Q: What is the target, and where is the site?

A: It is a response regulator from Spirosoma, possibly just one domain of it. The site spans helices, strands and connecting loops.

Q: The target sequence is: MKVPAGSQTIVYIDSDHDDHFLIGTLFNEIAPERPVRYFSSAEPALAYLRQSEQQPFIILCEVMLRGMSGLELRETIQADEQLVKRCIPFIFMSNPVTQHLIEKAFGLTVQGFFEKSASRQQQKQELELIFKYWQTSYHPNRT

The starting nanobody is: EVQLVESGGGLVQAGGSLRLSCVASGINISNNHMAWYRQPPGNERDWVATIGQDEILYADSVKGRFTVSRDNAKNTLYLQMNSLEPEDTATYYCWDEDNRIWGQGTLVTVSS

Modelled complex:
């Protein structure tokens, strides 16, 4: 067992409520034991990260959000010493994807950038790769 | 019919208090992530507070002054607003994040 019980929650941040439903069905197939916390904007997600006692397993975030963008959220996390120390994997899932967005995201040291696939099967395969990697790798977010 | 109905808004002096209510009908909100948002005049809707099963979260601008709570027996969400400032003037909306339903809003005006 490489992931402690305390790092179980998937945090999913996306302003598109239809995307919440669709990806939720994939989370149920891939990791039914993991709770999911959905956010429609970055500000309550940031408050959750700062105020909640739970330690997330992973953050999956859309770049384009209403209000504070996903990039601005990542910048805010990087500037917050208490949040950065928690070492929660932060991965963008977005559509469309441009070279400029990828470069900005990796300049903020995110742990991945994936395109939201039109195919449910392709998106499932991507999520399986992401979850397998973070479930099996040794990383600081394992307490 | 599924509805969220806010009430309790009004005119209050700076430093005063108000309690807003949001009564849900047609759905049970007891296990849902429920939130308050506010829309100041001429501005976009801003997040204020969220209450879920295991969490209560506040925007920095209201932390320490506002308290969100709910009464499951009455299927009602509350926002207690203390130490009100003119910047708190807005229409306040109830939001059920799980069912994706907005209320119609209740106006709060804080005079200086």
């Amino acid at each position: 067992m490489k992931v402690p019980a305390g790092s179980q929650t998937i945090v999913y941040i996306d302003s598109d409520h239809d995307d919440h439903f669709l990806i939720g069905t994939l989370f149920n197939e891939i990791a039914p034991e993991r709770p999911v916390r959905y956010f429609s904007s970055a500000e309550p997600a940031l408050a959750y990260l700062r105020q909640s006692e739970q330690q997330p397993f992973i953050i999956l975030c859309e770049v384009m959000l209403r209000g504070m963008s996903g990039l601005e959220l990542r910048e805010t996390i990087q500037a917050d010493e208490q949040l950065v120390k928690r070492c929660i994997p932060f991965i963008f899932m977005s559509n469309p994807v441009t070279q400029h967005l990828i470069e900005k995201a990796f300049g903020l040291t995110v742990q991945g950038f994936f395109e939201k696939s039109a195919s449910r099967q392709q998106q499932k395969q991507e999520l399986e790769l992401i979850f397998k990697y973070w479930q099996t790798s040794y990383h600081p977010n394992r307490t | 019919e599924v509805q969220l109905v806010e009430s309790g808004g009004g005119l209050v002096q700076a430093g005063g208090s108000l309690r807003l209510s949001c009564v849900a009908s047609g759905i049970n909100i007891s296990n849902n992530h429920m939130a308050w948002y506010r829309q100041p005049p001429g501005n976009e809707r801003d997040w204020v507070a969220t209450i879920g099963q295991d969490e209560i979260l506040y925007a920095d601008s209201v932390k320490g002054r506002f308290t969100v709570s709910r009464d499951n027996a009455k299927n009602t969400l509350y926002l207690q607003m203390n130490s009100l400032e003119p910047e708190d003037t807005a229409t306040y909306y109830c939001w059920d994040e799980d069912n994706r339903i907005w209320g119609q809003g209740t106006l709060v005006t804080v005079s200086s």

How do they meet?

A: The binder's H33 and E55 engage target R37, its W47 and L57 lie against the helix carrying target A47, and its CDR3 reaches target H17. Numbering is sequential along each chain, not by an antibody scheme. All structures and binding outcomes here are computed, not measured. Each variant is compared with the reference, the best design so far.

Q: With R to Q at position 100, does the binder still hold onto the target as well?

A: Yes, and it is predicted to hold better. In CDR3, R100 forms a salt bridge with target D18 and a hydrogen bond to the backbone of target H17. Glutamine gives up the bridge but still touches and hydrogen-bonds to H17, so the charge appears dispensable. This variant becomes the reference.

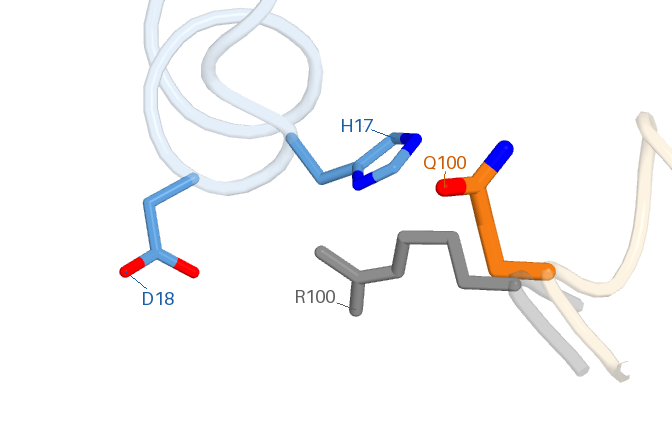
R to Q at position 100, with the old side chain gray, the new one orange, and target H17 and D18 blue. These views use one predicted model apiece and draw its polar contacts as dashes; the text goes by what most predictions agree on, which may be fewer bonds.

Q: What happens to binding with E to D at position 97?

A: It probably deteriorates sharply, and no reliable pose emerges. E97, in CDR3, forms a salt bridge with target R37. Aspartate keeps the charge but is one carbon shorter, which may put that partner out of reach.

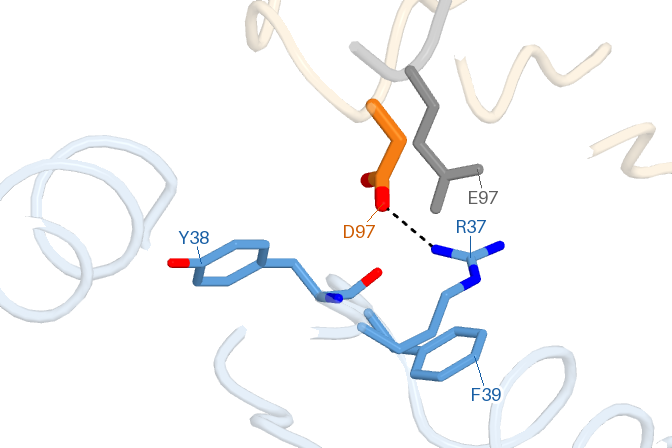
E to D at position 97, beside target R37, Y38 and F39.

Q: Does L to Q at position 57 make the binder stick better?

A: No, predicted binding is far worse, with no dependable placement. L57, in CDR2, rests against target A47, Y48 and Q51. A polar amide plausibly suits that largely nonpolar patch poorly.

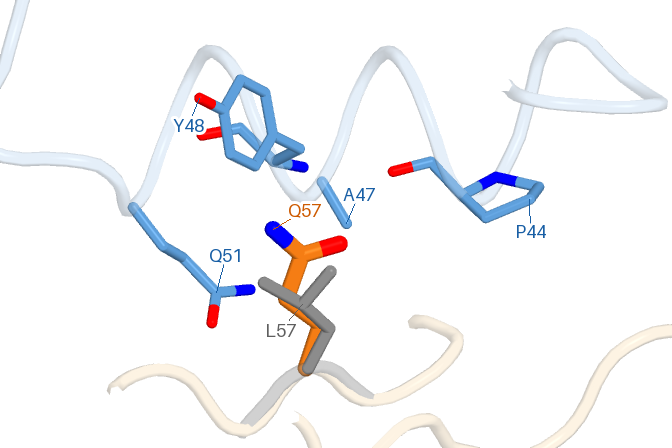
L to Q at position 57, overlaid on the reference pose near target A47, Y48 and Q51.

Q: Is complex formation favoured or disfavoured by H to N at position 33?

A: Disfavoured, in the prediction. H33, in CDR1, touches and hydrogen-bonds to target R37. The smaller asparagine keeps the touch but loses the bond, which likely explains the decline.

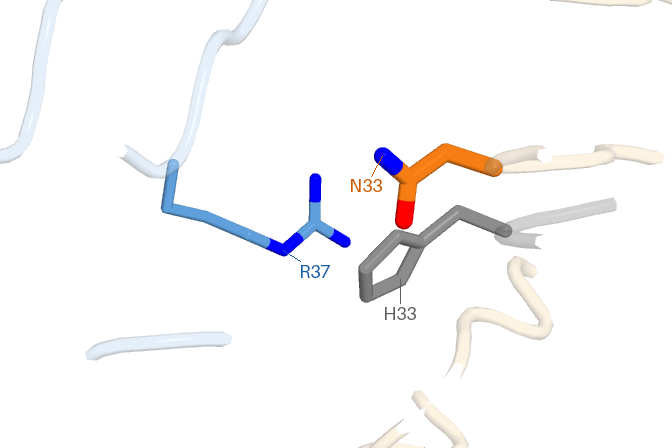
H to N at position 33, beside target R37.

Q: Can a variant with H to G at position 33, L to T at 57 and E to L at 97 out-bind the reference?

A: No, it is expected to fall far short, and its position is uncertain. The edits remove a hydrogen bond and a salt bridge to target R37 and shrink the side chain facing target Y48. Their individual costs cannot be separated.

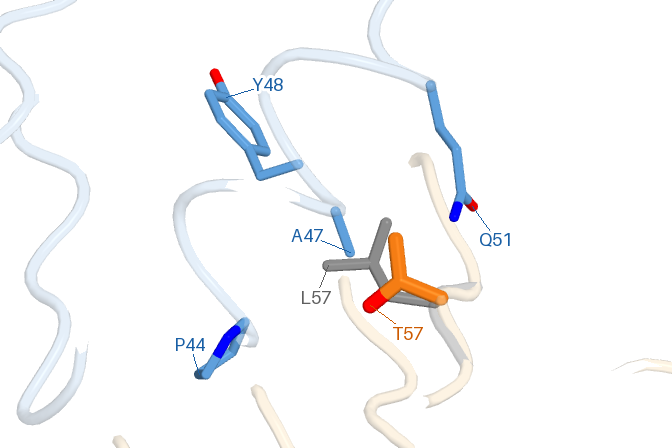
L to T at position 57, overlaid on the reference pose near target A47, Y48 and Q51.

Q: Does the binder hold on as well with I to Y at position 56, L to N at 57 and E to D at 97?

A: No, its modelled hold is much weaker, without a settled pose. I56 only grazes target Q51, so the likelier causes are a polar replacement for the binder's L57 and the shortened acid that faces target R37.

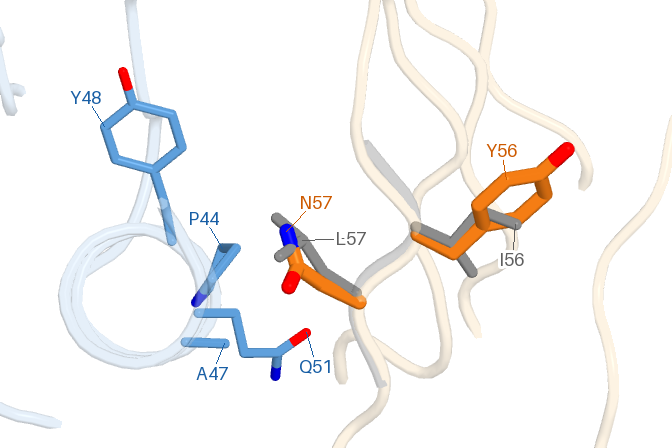
I to Y at position 56 and L to N at 57, overlaid on the reference pose near target Y48 and Q51.

Q: What happens to binding with L to F at position 57?

A: It probably deteriorates. Phenylalanine still meets target A47, Y48 and Q51, but the binder shifts. Its E97 gains contact with target Y38, including a backbone hydrogen bond, and its W102 reaches target H17. Meanwhile, its E55 no longer rests on target Y48, nor its Q100 on H17. The ring seems to fit only by displacing the binder.

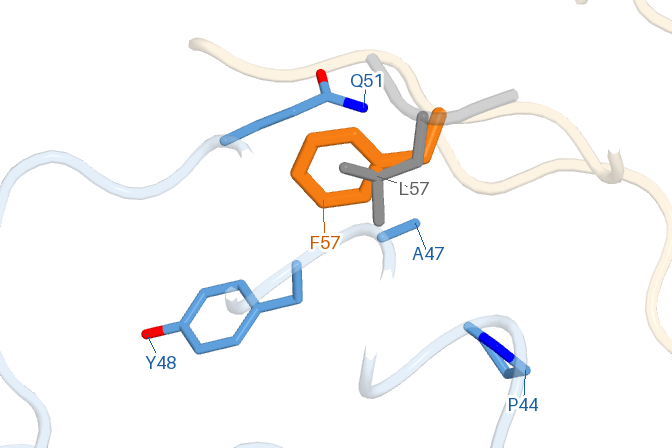
L to F at position 57, beside target A47, Y48 and Q51.

Q: Do S to R at position 30, N to H at 32 and H to Y at 33 make it stick better?

A: No, computed binding is far worse, and no trustworthy complex appears. Of these CDR1 residues, only H33 has steady target contact. A bulkier tyrosine may disturb its bond to target R37, though the other edits could contribute.

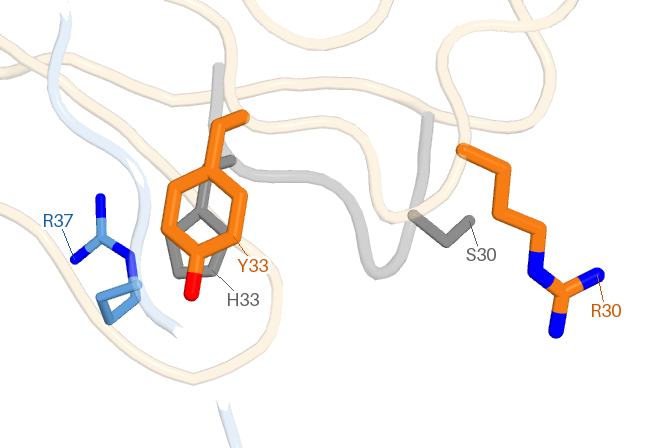
S to R at position 30 and H to Y at 33, with target R37.

Q: Is the complex favoured by L to M at position 57, W to N at 95 and Q to V at 100?

A: It is predicted to be strongly disfavoured, with the pose unresolved. Valine cannot make Q100's side-chain hydrogen bonds, and methionine is floppier than leucine against the target helix. W95 only brushes target H17 but may support CDR3. No single edit can be blamed.

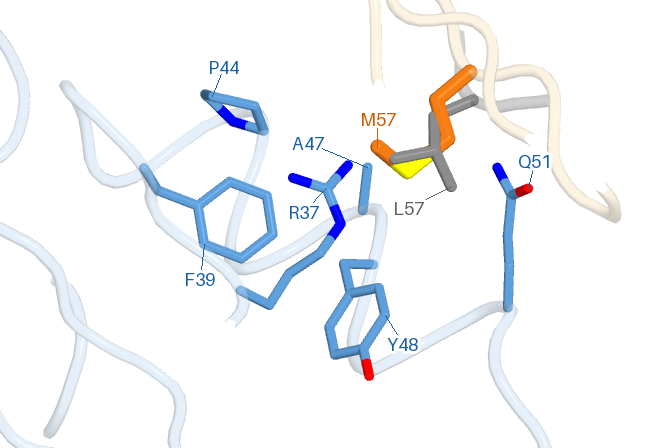
L to M at position 57, with target F39, A47, Y48 and Q51.

Q: Can N to S at position 31, N to H at 32 and Q to F at 100 out-bind the reference?

A: No, the prediction falls short. Positions 31 and 32 lack steady target contact before and after. F100 trades glutamine's contacts with target H17 for target H20, F21 and Y38, and the pose moves. The binder's Y37 gains a hydrogen bond to target S40 and its E44 a salt bridge to target R66, while its E55 leaves target Y48. These contacts do not clearly explain the decline.

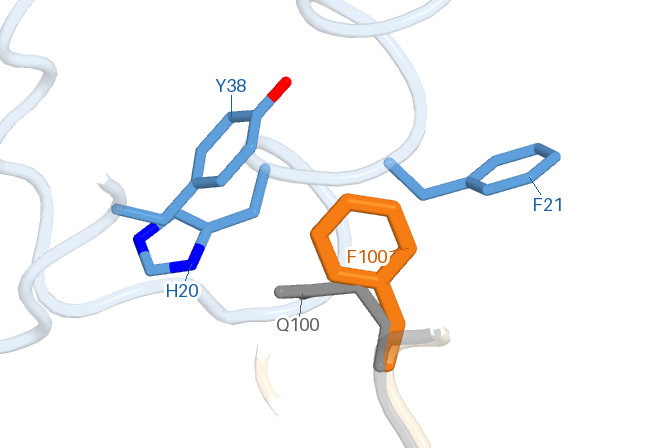
Q to F at position 100, with the old binder overlaid on the new pose near target H20, F21 and Y38.

Q: Does it hold on as well with I to W at position 56, L to E at 57 and E to D at 97?

A: No, it is expected to hold far less well, and cannot be placed reliably. A charge now replaces the leucine against target A47 and Y48, which may be costly. The added bulk near target Q51 and the shorter acid near target R37 could also matter.

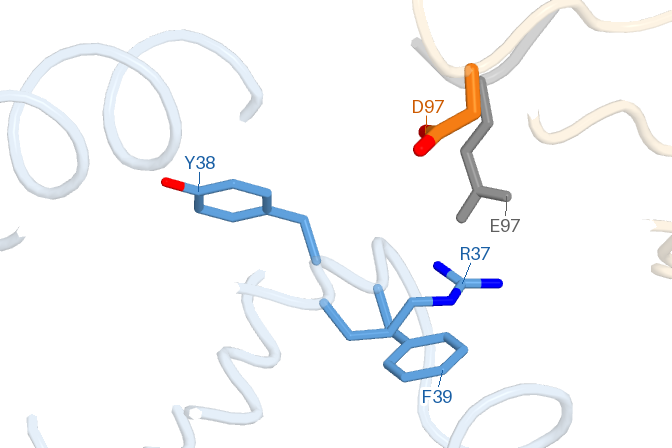
E to D at position 97, overlaid on the reference pose near target R37, Y38 and F39.

Q: What happens to binding with L to Y at position 57?

A: It probably deteriorates greatly, leaving no convincing pose. Tyrosine brings both a large ring and a polar hydroxyl to leucine's place against target A47, Y48 and Q51. With phenylalanine and glutamine also faring worse, the patch seems selective for both size and nonpolar character.

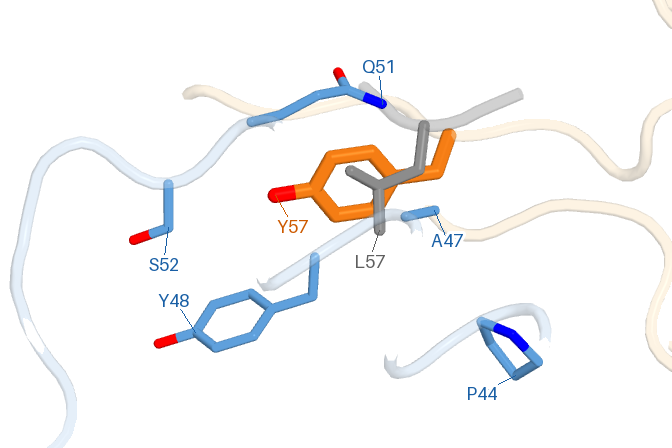
L to Y at position 57, beside target A47, Y48, Q51 and S52.

Q: Does E to R at position 97 make it stick better?

A: No, predicted binding is much worse, and the arrangement is uncertain. Reversing the charge removes the salt bridge to target R37 and presumably sets two positive groups against each other.

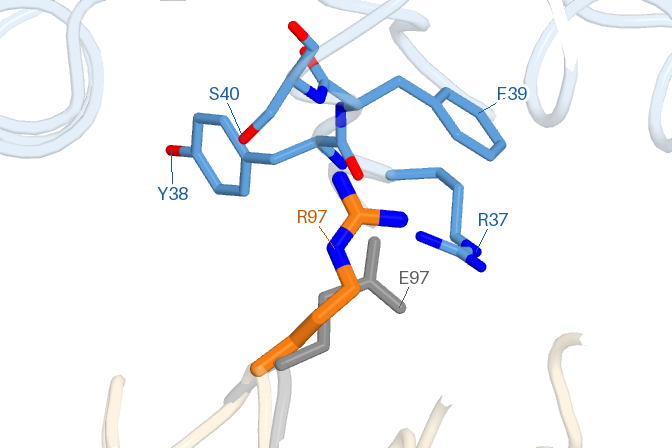
E to R at position 97, overlaid on the reference pose near target R37 and S40.

Q: Is the complex favoured by Y to L at position 58, E to D at 97 and Q to F at 100?

A: Strongly favoured, in the prediction, and this variant becomes the reference. D97 trades the salt bridge with target R37 for hydrogen bonds to the backbone and side chain of target S40. F100 loses the hydrogen bond to target H17 but nestles among target S15, D16, H17, H20 and S40. Position 58 makes only glancing contact either way.

The binder also gains hydrogen bonds from Y37 to target S41, W95 to target S40 and the I56 backbone to target Q51, while its E55 loses touch with target Y48. D97 and F100 each appear in poorer variants, so the gain seems to depend on the combination, with no edit earning the credit alone.

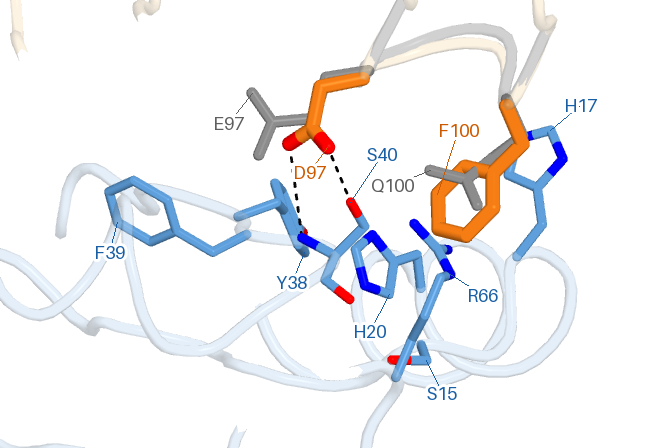
E to D at position 97 and Q to F at 100, with the old binder overlaid on the new pose near target S15, H17, H20 and S40.

Q: Can E to S at position 55, I to L at 56 and D to L at 97 out-bind this reference?

A: No, it is modelled as falling far short, with no credible pose. Serine cannot keep E55's salt bridge to target R37, and leucine cannot make D97's hydrogen bonds to target S40. These are likelier causes than the edit at 56, which bonds to target Q51 through its backbone.

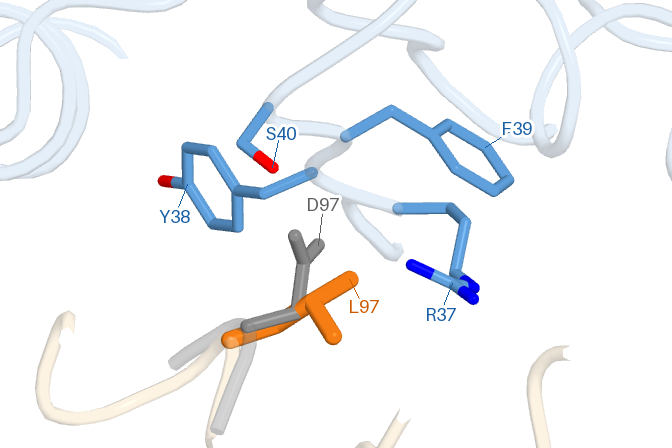
D to L at position 97, overlaid on the reference pose near target R37 and S40.

Q: Which design is best overall?

A: The one carrying Y to L at position 58, E to D at 97 and, by way of glutamine, R to F at 100. It is predicted to bind far better than the start, with a confidently modelled interface.

Its sequence is: EVQLVESGGGLVQAGGSLRLSCVASGINISNNHMAWYRQPPGNERDWVATIGQDEILLADSVKGRFTVSRDNAKNTLYLQMNSLEPEDTATYYCWDDDNFIWGQGTLVTVSS

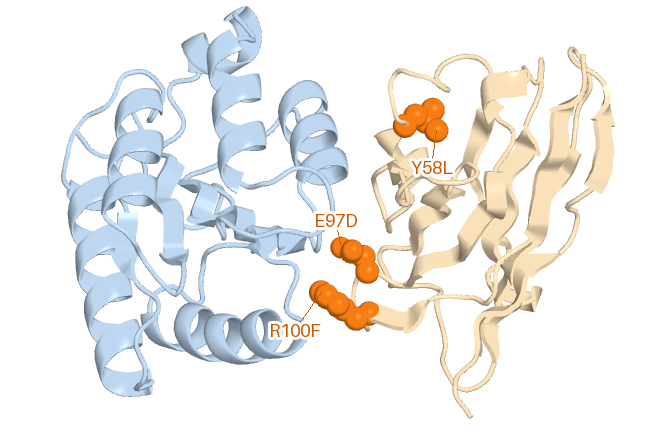
The whole final complex, with the target pale blue, the binder pale orange and side chains that differ from the start as orange spheres.

Q: What does this target want from a binder?

A: The predictions favour a histidine at binder position 33 and an acid at 55 to engage target R37. Along the target helix, they favour framework W47 against E43, P44 and A47, and leucine at 57 against A47, Y48 and Q51. Around target S40 and S41, they favour hydrogen bonds from the binder's Y37, W95 and D97. Beside target H17, they favour an aromatic F100, with the binder's D98 adding a backbone hydrogen bond. D97 and F100 are favoured only as a set with L58.

The predictions argue against polar or aromatic side chains at binder position 57, a positive charge at 97, and giving up the hydrogen bond from H33.